Side-chain swaps in a minibinder for a Rieske domain-containing protein

The target was a Rieske domain-containing protein from the FCB group, possibly a single domain of it.

Target sequence: MSPFDLKAWMGGGSSPPEDDGRKFVRVGKVADLPPAAGKVVMVMAWDVGLFNCSGTFKAVENACPHNNRPIGTVEFDDEHVTCLWHGLRFAFDTGVCPEAVHYRVQTYTVKVIDDEIWVSAFPDDPEGDA

Starting binder sequence: SEKELQKLQREIIMLLREIFKLIREIKSLSKDPKVKAIVAKDKAISYGILEMLLSGEIDSEEIARAIIALLKRIIKELEELLKEAKEAKAKQ

Backbone model:
């Protein structure tokens, strides 16, 4: 319930990952997100959908570019999340909707270190949504 | 004090979240190049402030309050753009 604490968010109890100077925020433990489960986490200025895809963790911004509503974390497979509003699918690896390639969501990099899940503090392509 | 600084840093984050929400809404309604230019400027400023926060550069109440004032001005600018975009859409 504690208010935002930047130091704790940056991994107050664990060493954050290193990746070309990119910063990561800790969002939870692996045990709390079992296979085929998804949840929305807050990453700095964004809500991010976090998904356990058969043991590999994937993350995309939780905002559908078609209607600006949450994509949700209910319908997904190992490769795509499906927005329940209009059924648009977005690839976890690229953020692109294969059926309408002009629709794209931001992706985030996820790392697992010592059973903790870390998500990049910024979207993978912050200039790509201009 | 440290408690006050943390409170101000939390406010900075909440204002940044509002800014990115407004930017997303404006982009969904407007393709006007002038609107795109303003949004790009405000986005760049907002990303820069996030970088300062993550790097620990917002470490005094004076700096934090100056940033809050700037972010509030950005929000007002974006709210006006959104209002204009909604009015233009409603006339179609």
């Amino acid at each position: 319930m504690s208010p935002f604490d930047l130091k704790a968010w940056m991994g107050g109890g664990s060493s954050p990952p290193e990746d070309d100077g990119r910063k990561f925020v800790r969002v939870g433990k692996v045990a709390d997100l079992p296979p085929a489960a998804g949840k929305v986490v807050m990453v700095m200025a964004w809500d991010v959908g976090l998904f356990n895809c058969s043991g590999t963790f994937k993350a995309v911004e939780n905002a559908c570019p078609h209607n600006n509503r949450p994509i949700g974390t209910v319908e997904f497979d190992d490769e795509h999340v499906t927005c329940l509003w209009h059924g648009l699918r977005f690839a976890f690896d690229t953020g692109v909707c294969p059926e309408a390639v002009h629709y794209r969501v931001q992706t985030y990099t996820v790392k697992v270190i010592d059973d903790e899940i870390w998500v990049s503090a910024f979207p993978d392509d912050p200039e790509g949504d201009a | 004090s440290e408690k006050e600084l943390q409170k101000l840093q939390r406010e900075i984050i909440m204002l940044l979240r509002e800014i990115f929400k407004l930017i997303r809404e404006i982009k969904s309604l407007s393709k006007d190049p002038k609107v795109k230019a303003i949004v790009a400027k405000d986005k760049a400023i907002s990303y820069g402030i996030l970088e300062m926060l993550l790097s620990g550069e917002i470490d005094s109440e004076e700096i934090a309050r100056a940033i809050i004032a700037l972010l509030k001005r950005i929000i007002k600018e974006l709210e006006e753009l959104l209002k204009e975009a909604k009015e233009a859409k409603a006339k179609q």

All structures here were modeled, and every effect on binding is a prediction, not a measurement.

1. Swapping binder arginine 24 to glutamate and tyrosine 47 to serine was predicted to be severely damaging relative to the starting parent. Arg24 had formed a salt bridge with target Glu61, and Tyr47 had rested against target Trp46, Phe122 and Pro126. No reliable complex emerged, so charge repulsion and lost nonpolar surface were only possible causes.

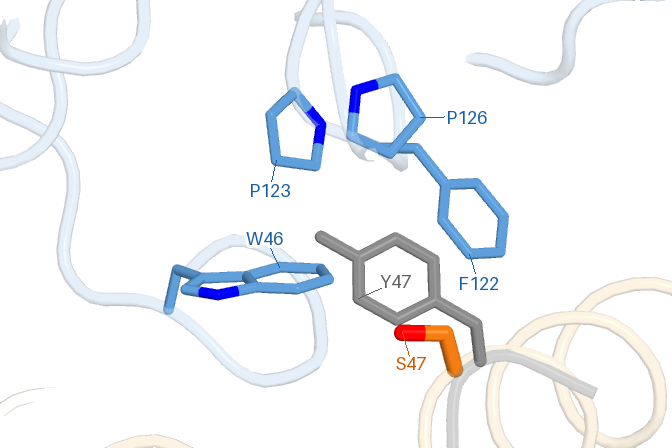
Tyrosine 47 to serine, laid onto the parent's pose near target Trp46, Phe122 and Pro126, with the old side chain gray, the new one orange and target residues blue. In every panel, a dashed line is a polar contact in that particular model; only those that persist from model to model count as bonds in the text.

2. With lysine 27 changed to alanine and tyrosine 47 to methionine, the binder was predicted to bind far worse. Alanine could not keep the salt bridge from Lys27 to target Asp129, and methionine replaced a rigid ring with a flexible chain. The pose was uncertain, and neither swap could be singled out.

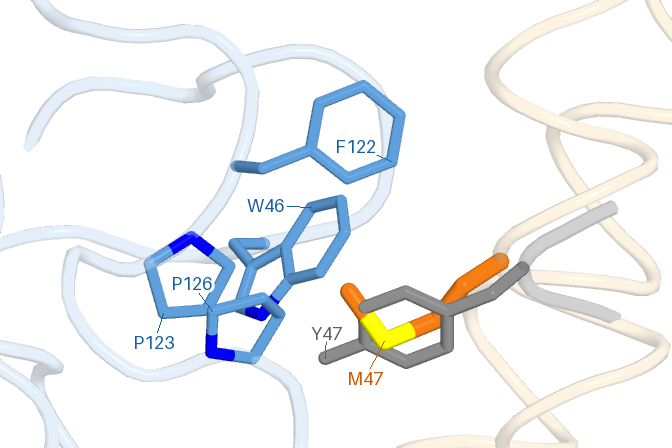
Tyrosine 47 to methionine, with target Trp46, Phe122 and Pro126.

3. Phenylalanine 20 to tyrosine was expected to reduce affinity. The parent's ring lay against target Ala45 and Trp46. The variant could not be placed with confidence, but an added hydroxyl may be costly on this nonpolar surface.

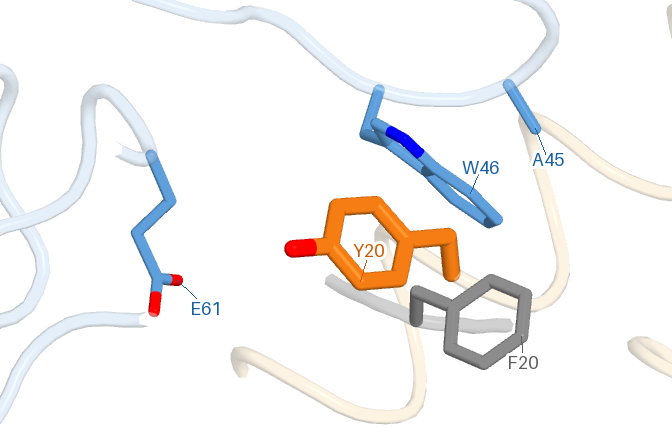
Phenylalanine 20 to tyrosine, with target Ala45, Trp46 and Glu61.

4. Tyrosine 47 to leucine, together with serine 55 to asparagine, was predicted to be advantageous, and this design became the parent. Leu47 kept the contacts with target Trp46, Phe122 and Pro126 and also reached Glu127, while binder Lys43 gained a hydrogen bond to the backbone of target Gly128. Binder position 55 only grazed target Lys23, before and after. An aromatic ring was evidently unnecessary at 47, although the gain belonged to the pair.

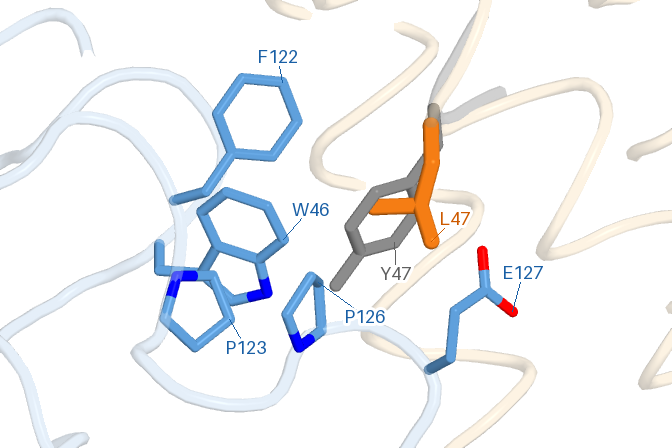
Tyrosine 47 to leucine, with target Trp46, Phe122, Pro126 and Glu127.

5. For phenylalanine 20 to tyrosine combined with leucine 53 to phenylalanine, the predicted effect was strongly negative. Leu53 had touched target Leu6, where a ring might fit poorly. Tyr20 had already been unfavorable alone, and without a dependable pose the share of Phe53 remained unclear.

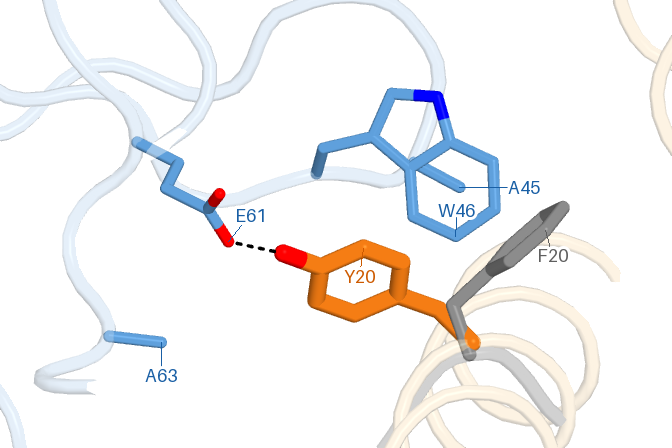
Phenylalanine 20 to tyrosine, with target Ala45, Trp46, Glu61 and Ala63.

6. Glutamate 51 to valine was expected to reduce affinity sharply. Glu51 had only brushed target Phe122, too little contact to explain why the complex became uncertain. Valine branches close to the backbone and suits helices poorly, which may have mattered.

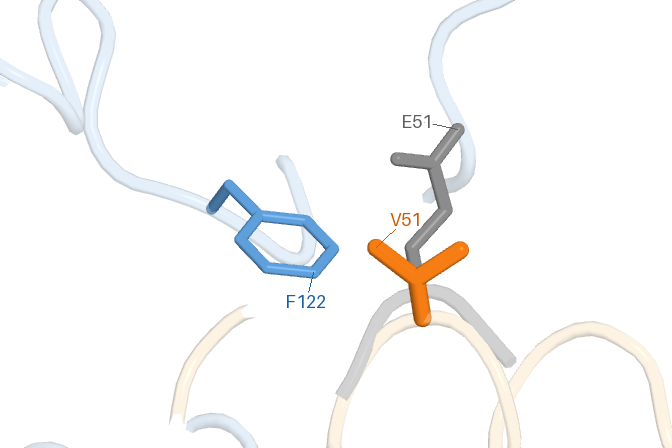
Glutamate 51 to valine, with target Phe122.

7. The design carrying arginine 10 to glycine and leucine 50 to tryptophan was predicted to bind much worse. Arg10 had lain against target Pro3 and Phe4, and Leu50 against target Met44, Trp46 and Phe122. Glycine removed a contacting side chain and tryptophan may have crowded an occupied site, but no trustworthy structure showed either effect.

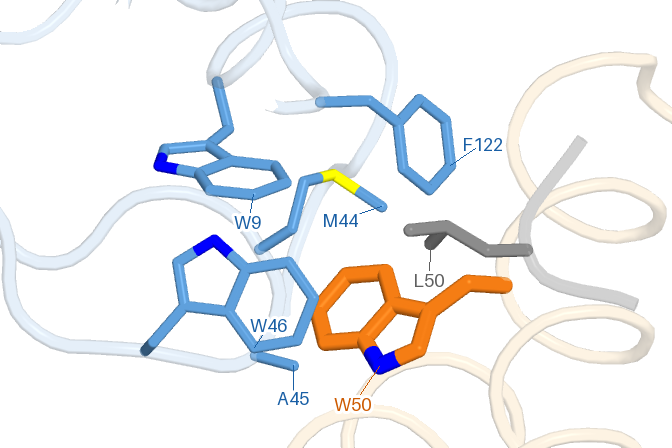
Leucine 50 to tryptophan, with target Met44, Trp46 and Phe122.

8. Changing leucine 16 to aspartate and leucine 53 to glutamate was predicted to be highly damaging. Leu16 had skimmed target Ala45, and Leu53 had met target Leu6. The binding mode became unclear, plausibly because charged groups replaced nonpolar ones beside nonpolar partners.

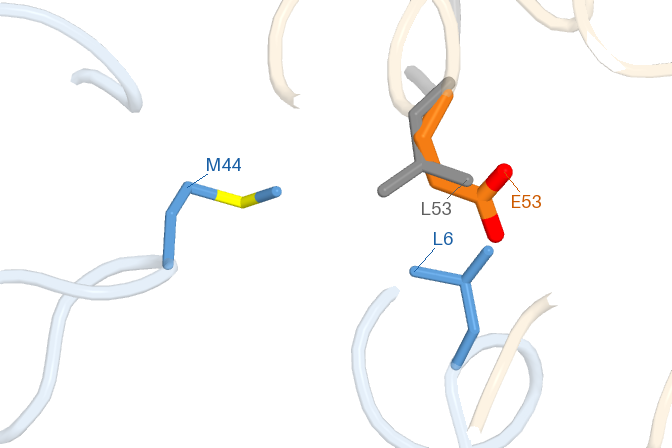
Leucine 53 to glutamate, with target Leu6 and Met44.

9. Lysine 27 to glutamate with serine 28 to leucine had a large negative predicted effect. In this parent, Lys27 lightly touched target Gly128, Asp129 and Ala130, and Ser28 had no consistent partner. Glu27 might have repelled target Asp129, though the variant gave no firm pose to test that idea.

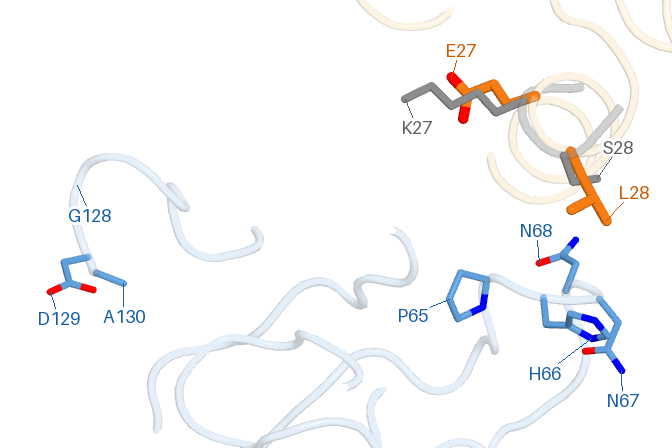
Serine 28 to leucine and lysine 27 to glutamate, with target Asn67, Asn68 and Asp129.

10. Swapping glutamate 25 to lysine and leucine 50 to phenylalanine was expected to reduce affinity greatly. Glu25 had made only slight contact with target Asn68, whereas Leu50 sat against target Met44, Trp46 and Phe122. The complex was unresolved. As in design 7, a ring at 50 may have been too bulky, but a second swap again clouded the comparison.

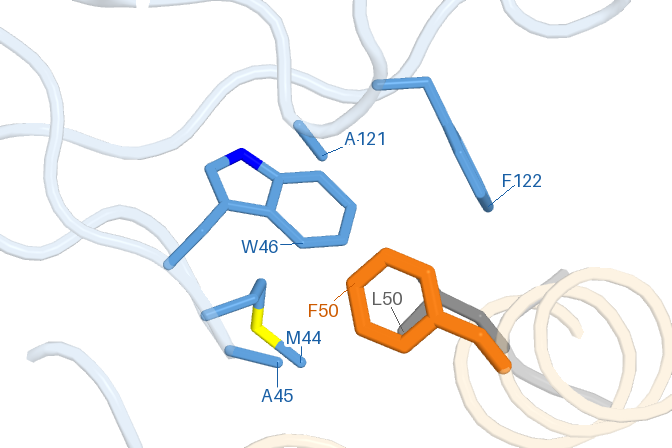
Leucine 50 to phenylalanine, with target Met44, Trp46 and Phe122.

11. Arginine 24 to glycine, paired with glutamate 25 to aspartate, was expected to enhance affinity, and the design became the new parent. Position 24 gave up its salt bridge to target Glu61 and its contact with target Ala63, keeping just a light touch on Asn68. In exchange, Asp25 and the backbone of binder Lys21 hydrogen-bonded to target Asn68, and binder Ser28 met target Asn67. The smaller residues may have let the first helix settle against this target loop.

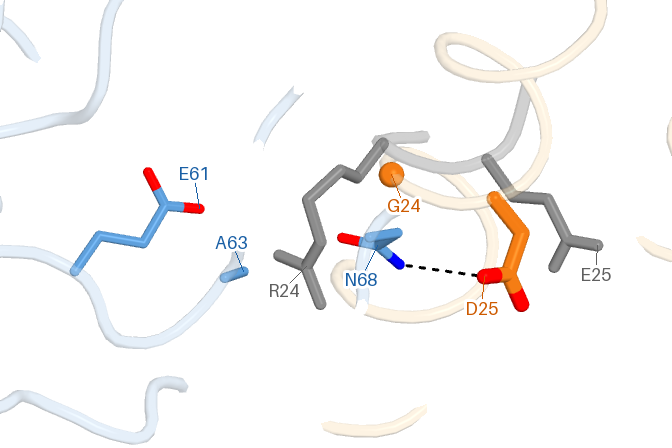
Arginine 24 to glycine and glutamate 25 to aspartate, with target Glu61, Ala63 and Asn68.

12. With phenylalanine 20 changed to glycine and glutamate 51 to tyrosine, the binder was predicted to bind far worse. Glycine removed the ring that had covered target Ala45 and Trp46, while tyrosine added bulk near target Phe122. Either could have left the binder without a well-defined position.

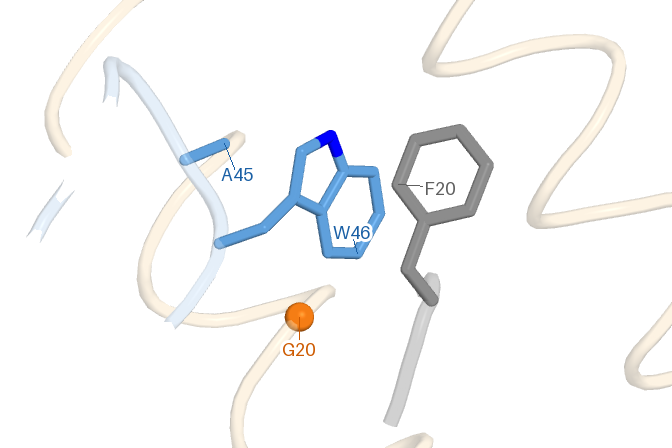
Phenylalanine 20 to glycine, with target Ala45 and Trp46.

13. The predicted effect of leucine 16 to tyrosine plus glutamate 51 to methionine was strongly negative. The original residues had been only marginally in contact with target Ala45 and Phe122, respectively. Those contacts did not explain the result, and the variant yielded no credible complex.

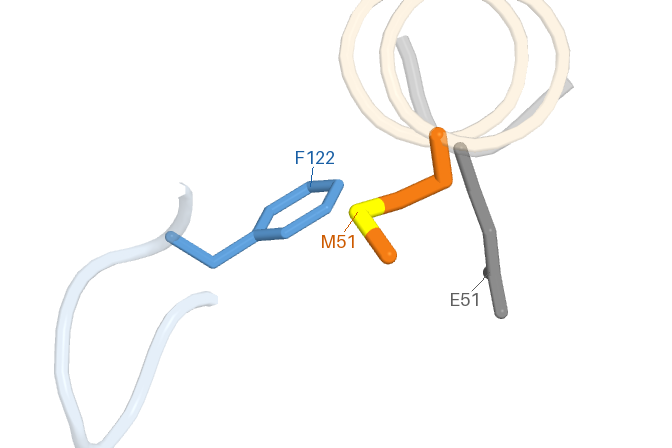
Glutamate 51 to methionine, laid onto the parent's pose beside target Phe122.

14. Leucine 16 to tyrosine with lysine 27 to isoleucine was predicted to be very damaging. Lys27 formed a salt bridge with target Asp129 in this parent, which isoleucine could not replace. The pose was doubtful, and Tyr16, shared with design 13, could also have been responsible.

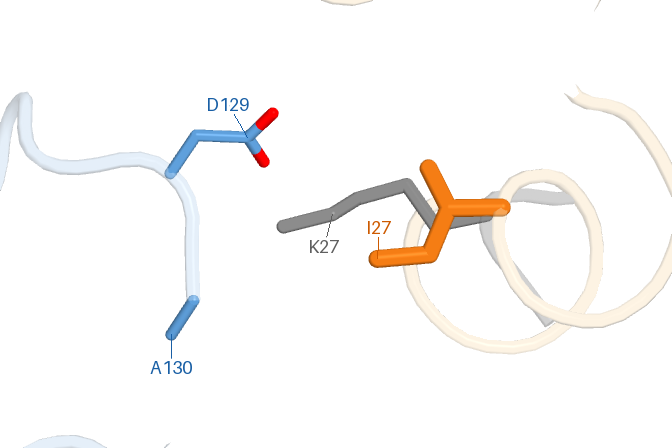
Lysine 27 to isoleucine, laid onto the parent's pose beside target Asp129 and Ala130.

15. Combining lysine 27 to isoleucine with glutamate 51 to glutamine was expected to reduce affinity substantially. Ile27 lost the salt bridge to target Asp129 and found no lasting partner, while Gln51 made fuller contact with target Phe122. The missing charge pair seemed the likelier cause.

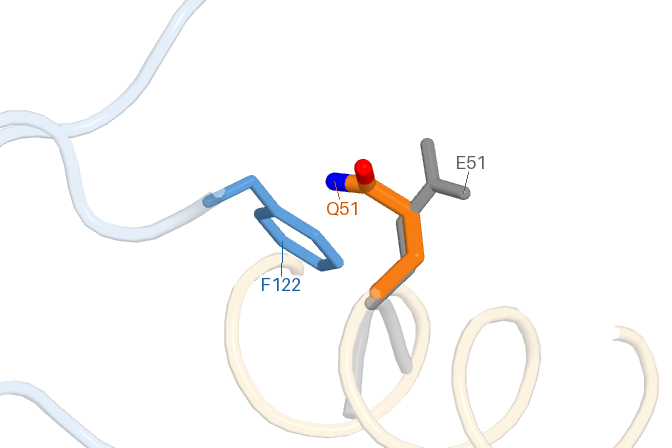
Glutamate 51 to glutamine, with target Phe122.

16. Serine 28 to threonine was predicted to be tolerated, with essentially no change in binding. Both small hydroxyl-bearing residues leaned on target Asn67, and the extra methyl group apparently added little. The parent kept serine.

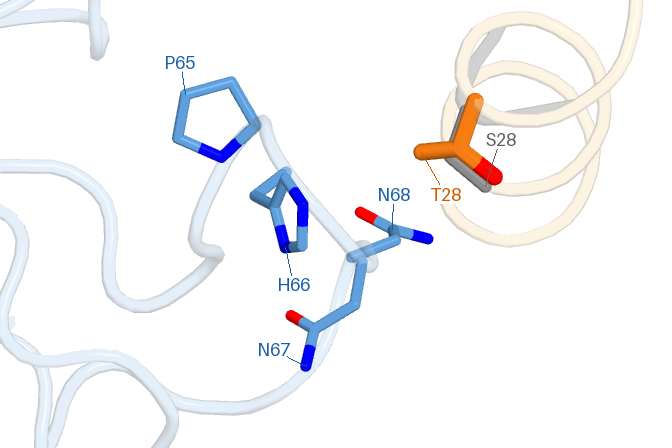
Serine 28 to threonine, with target His66, Asn67 and Asn68.

17. Returning glycine 24 to arginine gave a design predicted to bind worse. Arginine regained the salt bridge with target Glu61, contacted target Ala63 and hydrogen-bonded to Asn68, but binder Ser28 lost touch with target Asn67. With Asp25 unchanged, this isolated an advantage for glycine, perhaps a closer fit to the loop that outweighed the salt bridge.

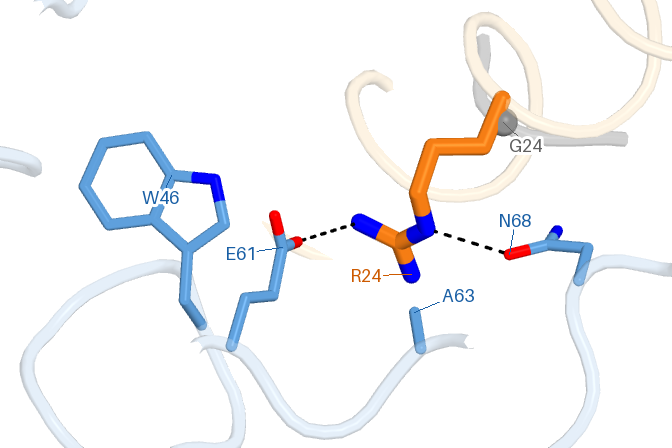
Glycine 24 to arginine, with target Glu61, Ala63 and Asn68.

18. Glutamate 51 to glutamine on its own was predicted to be advantageous, and it was carried into the parent. A glancing contact with target Phe122 became a close one. A neutral amide probably lies against a ring more readily than a carboxylate does, while keeping a length and polarity that valine lacked. This result also pinned the loss in design 15 on Ile27.

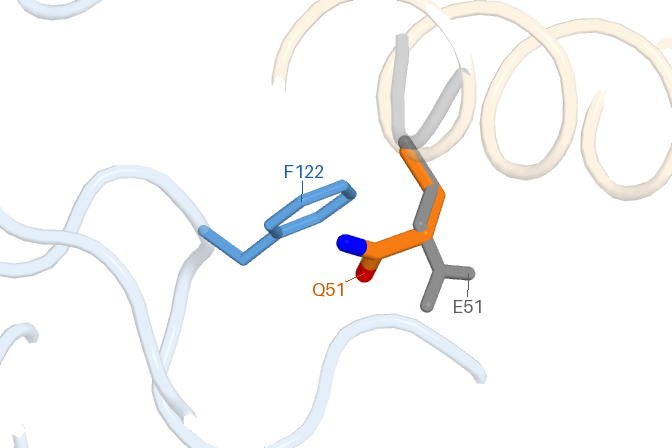
Glutamate 51 to glutamine, with target Phe122.

19. Arginine 10 to phenylalanine together with glycine 24 to arginine was expected to reduce affinity. Phe10 touched target Phe4 as arginine had, and binder Met14 gained contact with target Met42. Arg24 again bridged to target Glu61, and binder Ser28 again parted from target Asn67. The resemblance to design 17 implicated Arg24 and left the effect of Phe10 open.

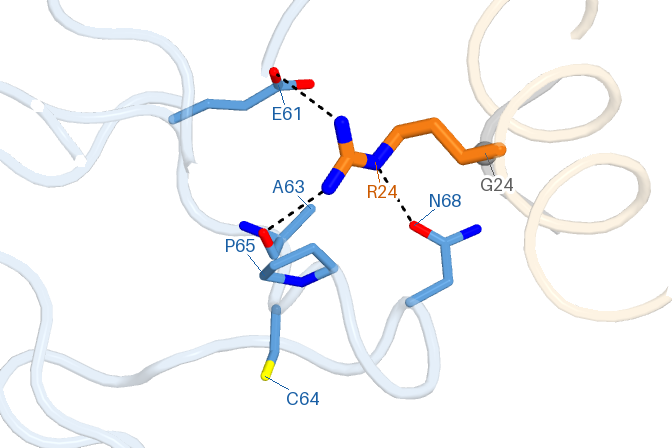
Glycine 24 to arginine, with target Glu61, Ala63 and Asn68.

The best was design 18, which was predicted to bind far better than the start and had a confidently modeled interface. It carried Gly24, Asp25, Leu47, Gln51 and Asn55.

Final binder sequence: SEKELQKLQREIIMLLREIFKLIGDIKSLSKDPKVKAIVAKDKAISLGILQMLLNGEIDSEEIARAIIALLKRIIKELEELLKEAKEAKAKQ

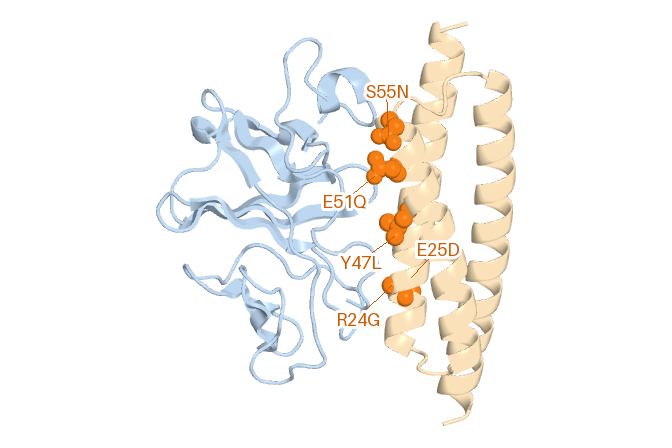
The whole final complex, with the target pale blue, the binder pale orange and side chains that differ from the start as orange spheres.

The predictions favored a close-fitting nonpolar center. Binder Phe20 covered target Ala45 and Trp46, and binder leucines 47, 50 and 54 together covered target Met44, Trp46 and Phe122. Neutral Gln51 was preferred beside target Phe122. Binder Arg10, Ile13 and Met14 met target Phe4, though none was varied alone.

Around this center, the models favored a positive charge at binder position 27 for target Asp129. Binder Arg17 paired with target Asp47, and binder Lys43 hydrogen-bonded to the backbone of target Pro126 and Gly128, but neither was tested. Near target Asn67 and Asn68, the preferred binder residues were small: glycine at 24, accompanied by aspartate at 25, and serine or threonine at 28.

The clearest things to avoid in the binder were tyrosine at 20, arginine at 24, isoleucine at 27 and valine at 51. Rings at 50 and replacements for Leu16 or Leu53 also fared badly in the predictions, but only in combination with other swaps.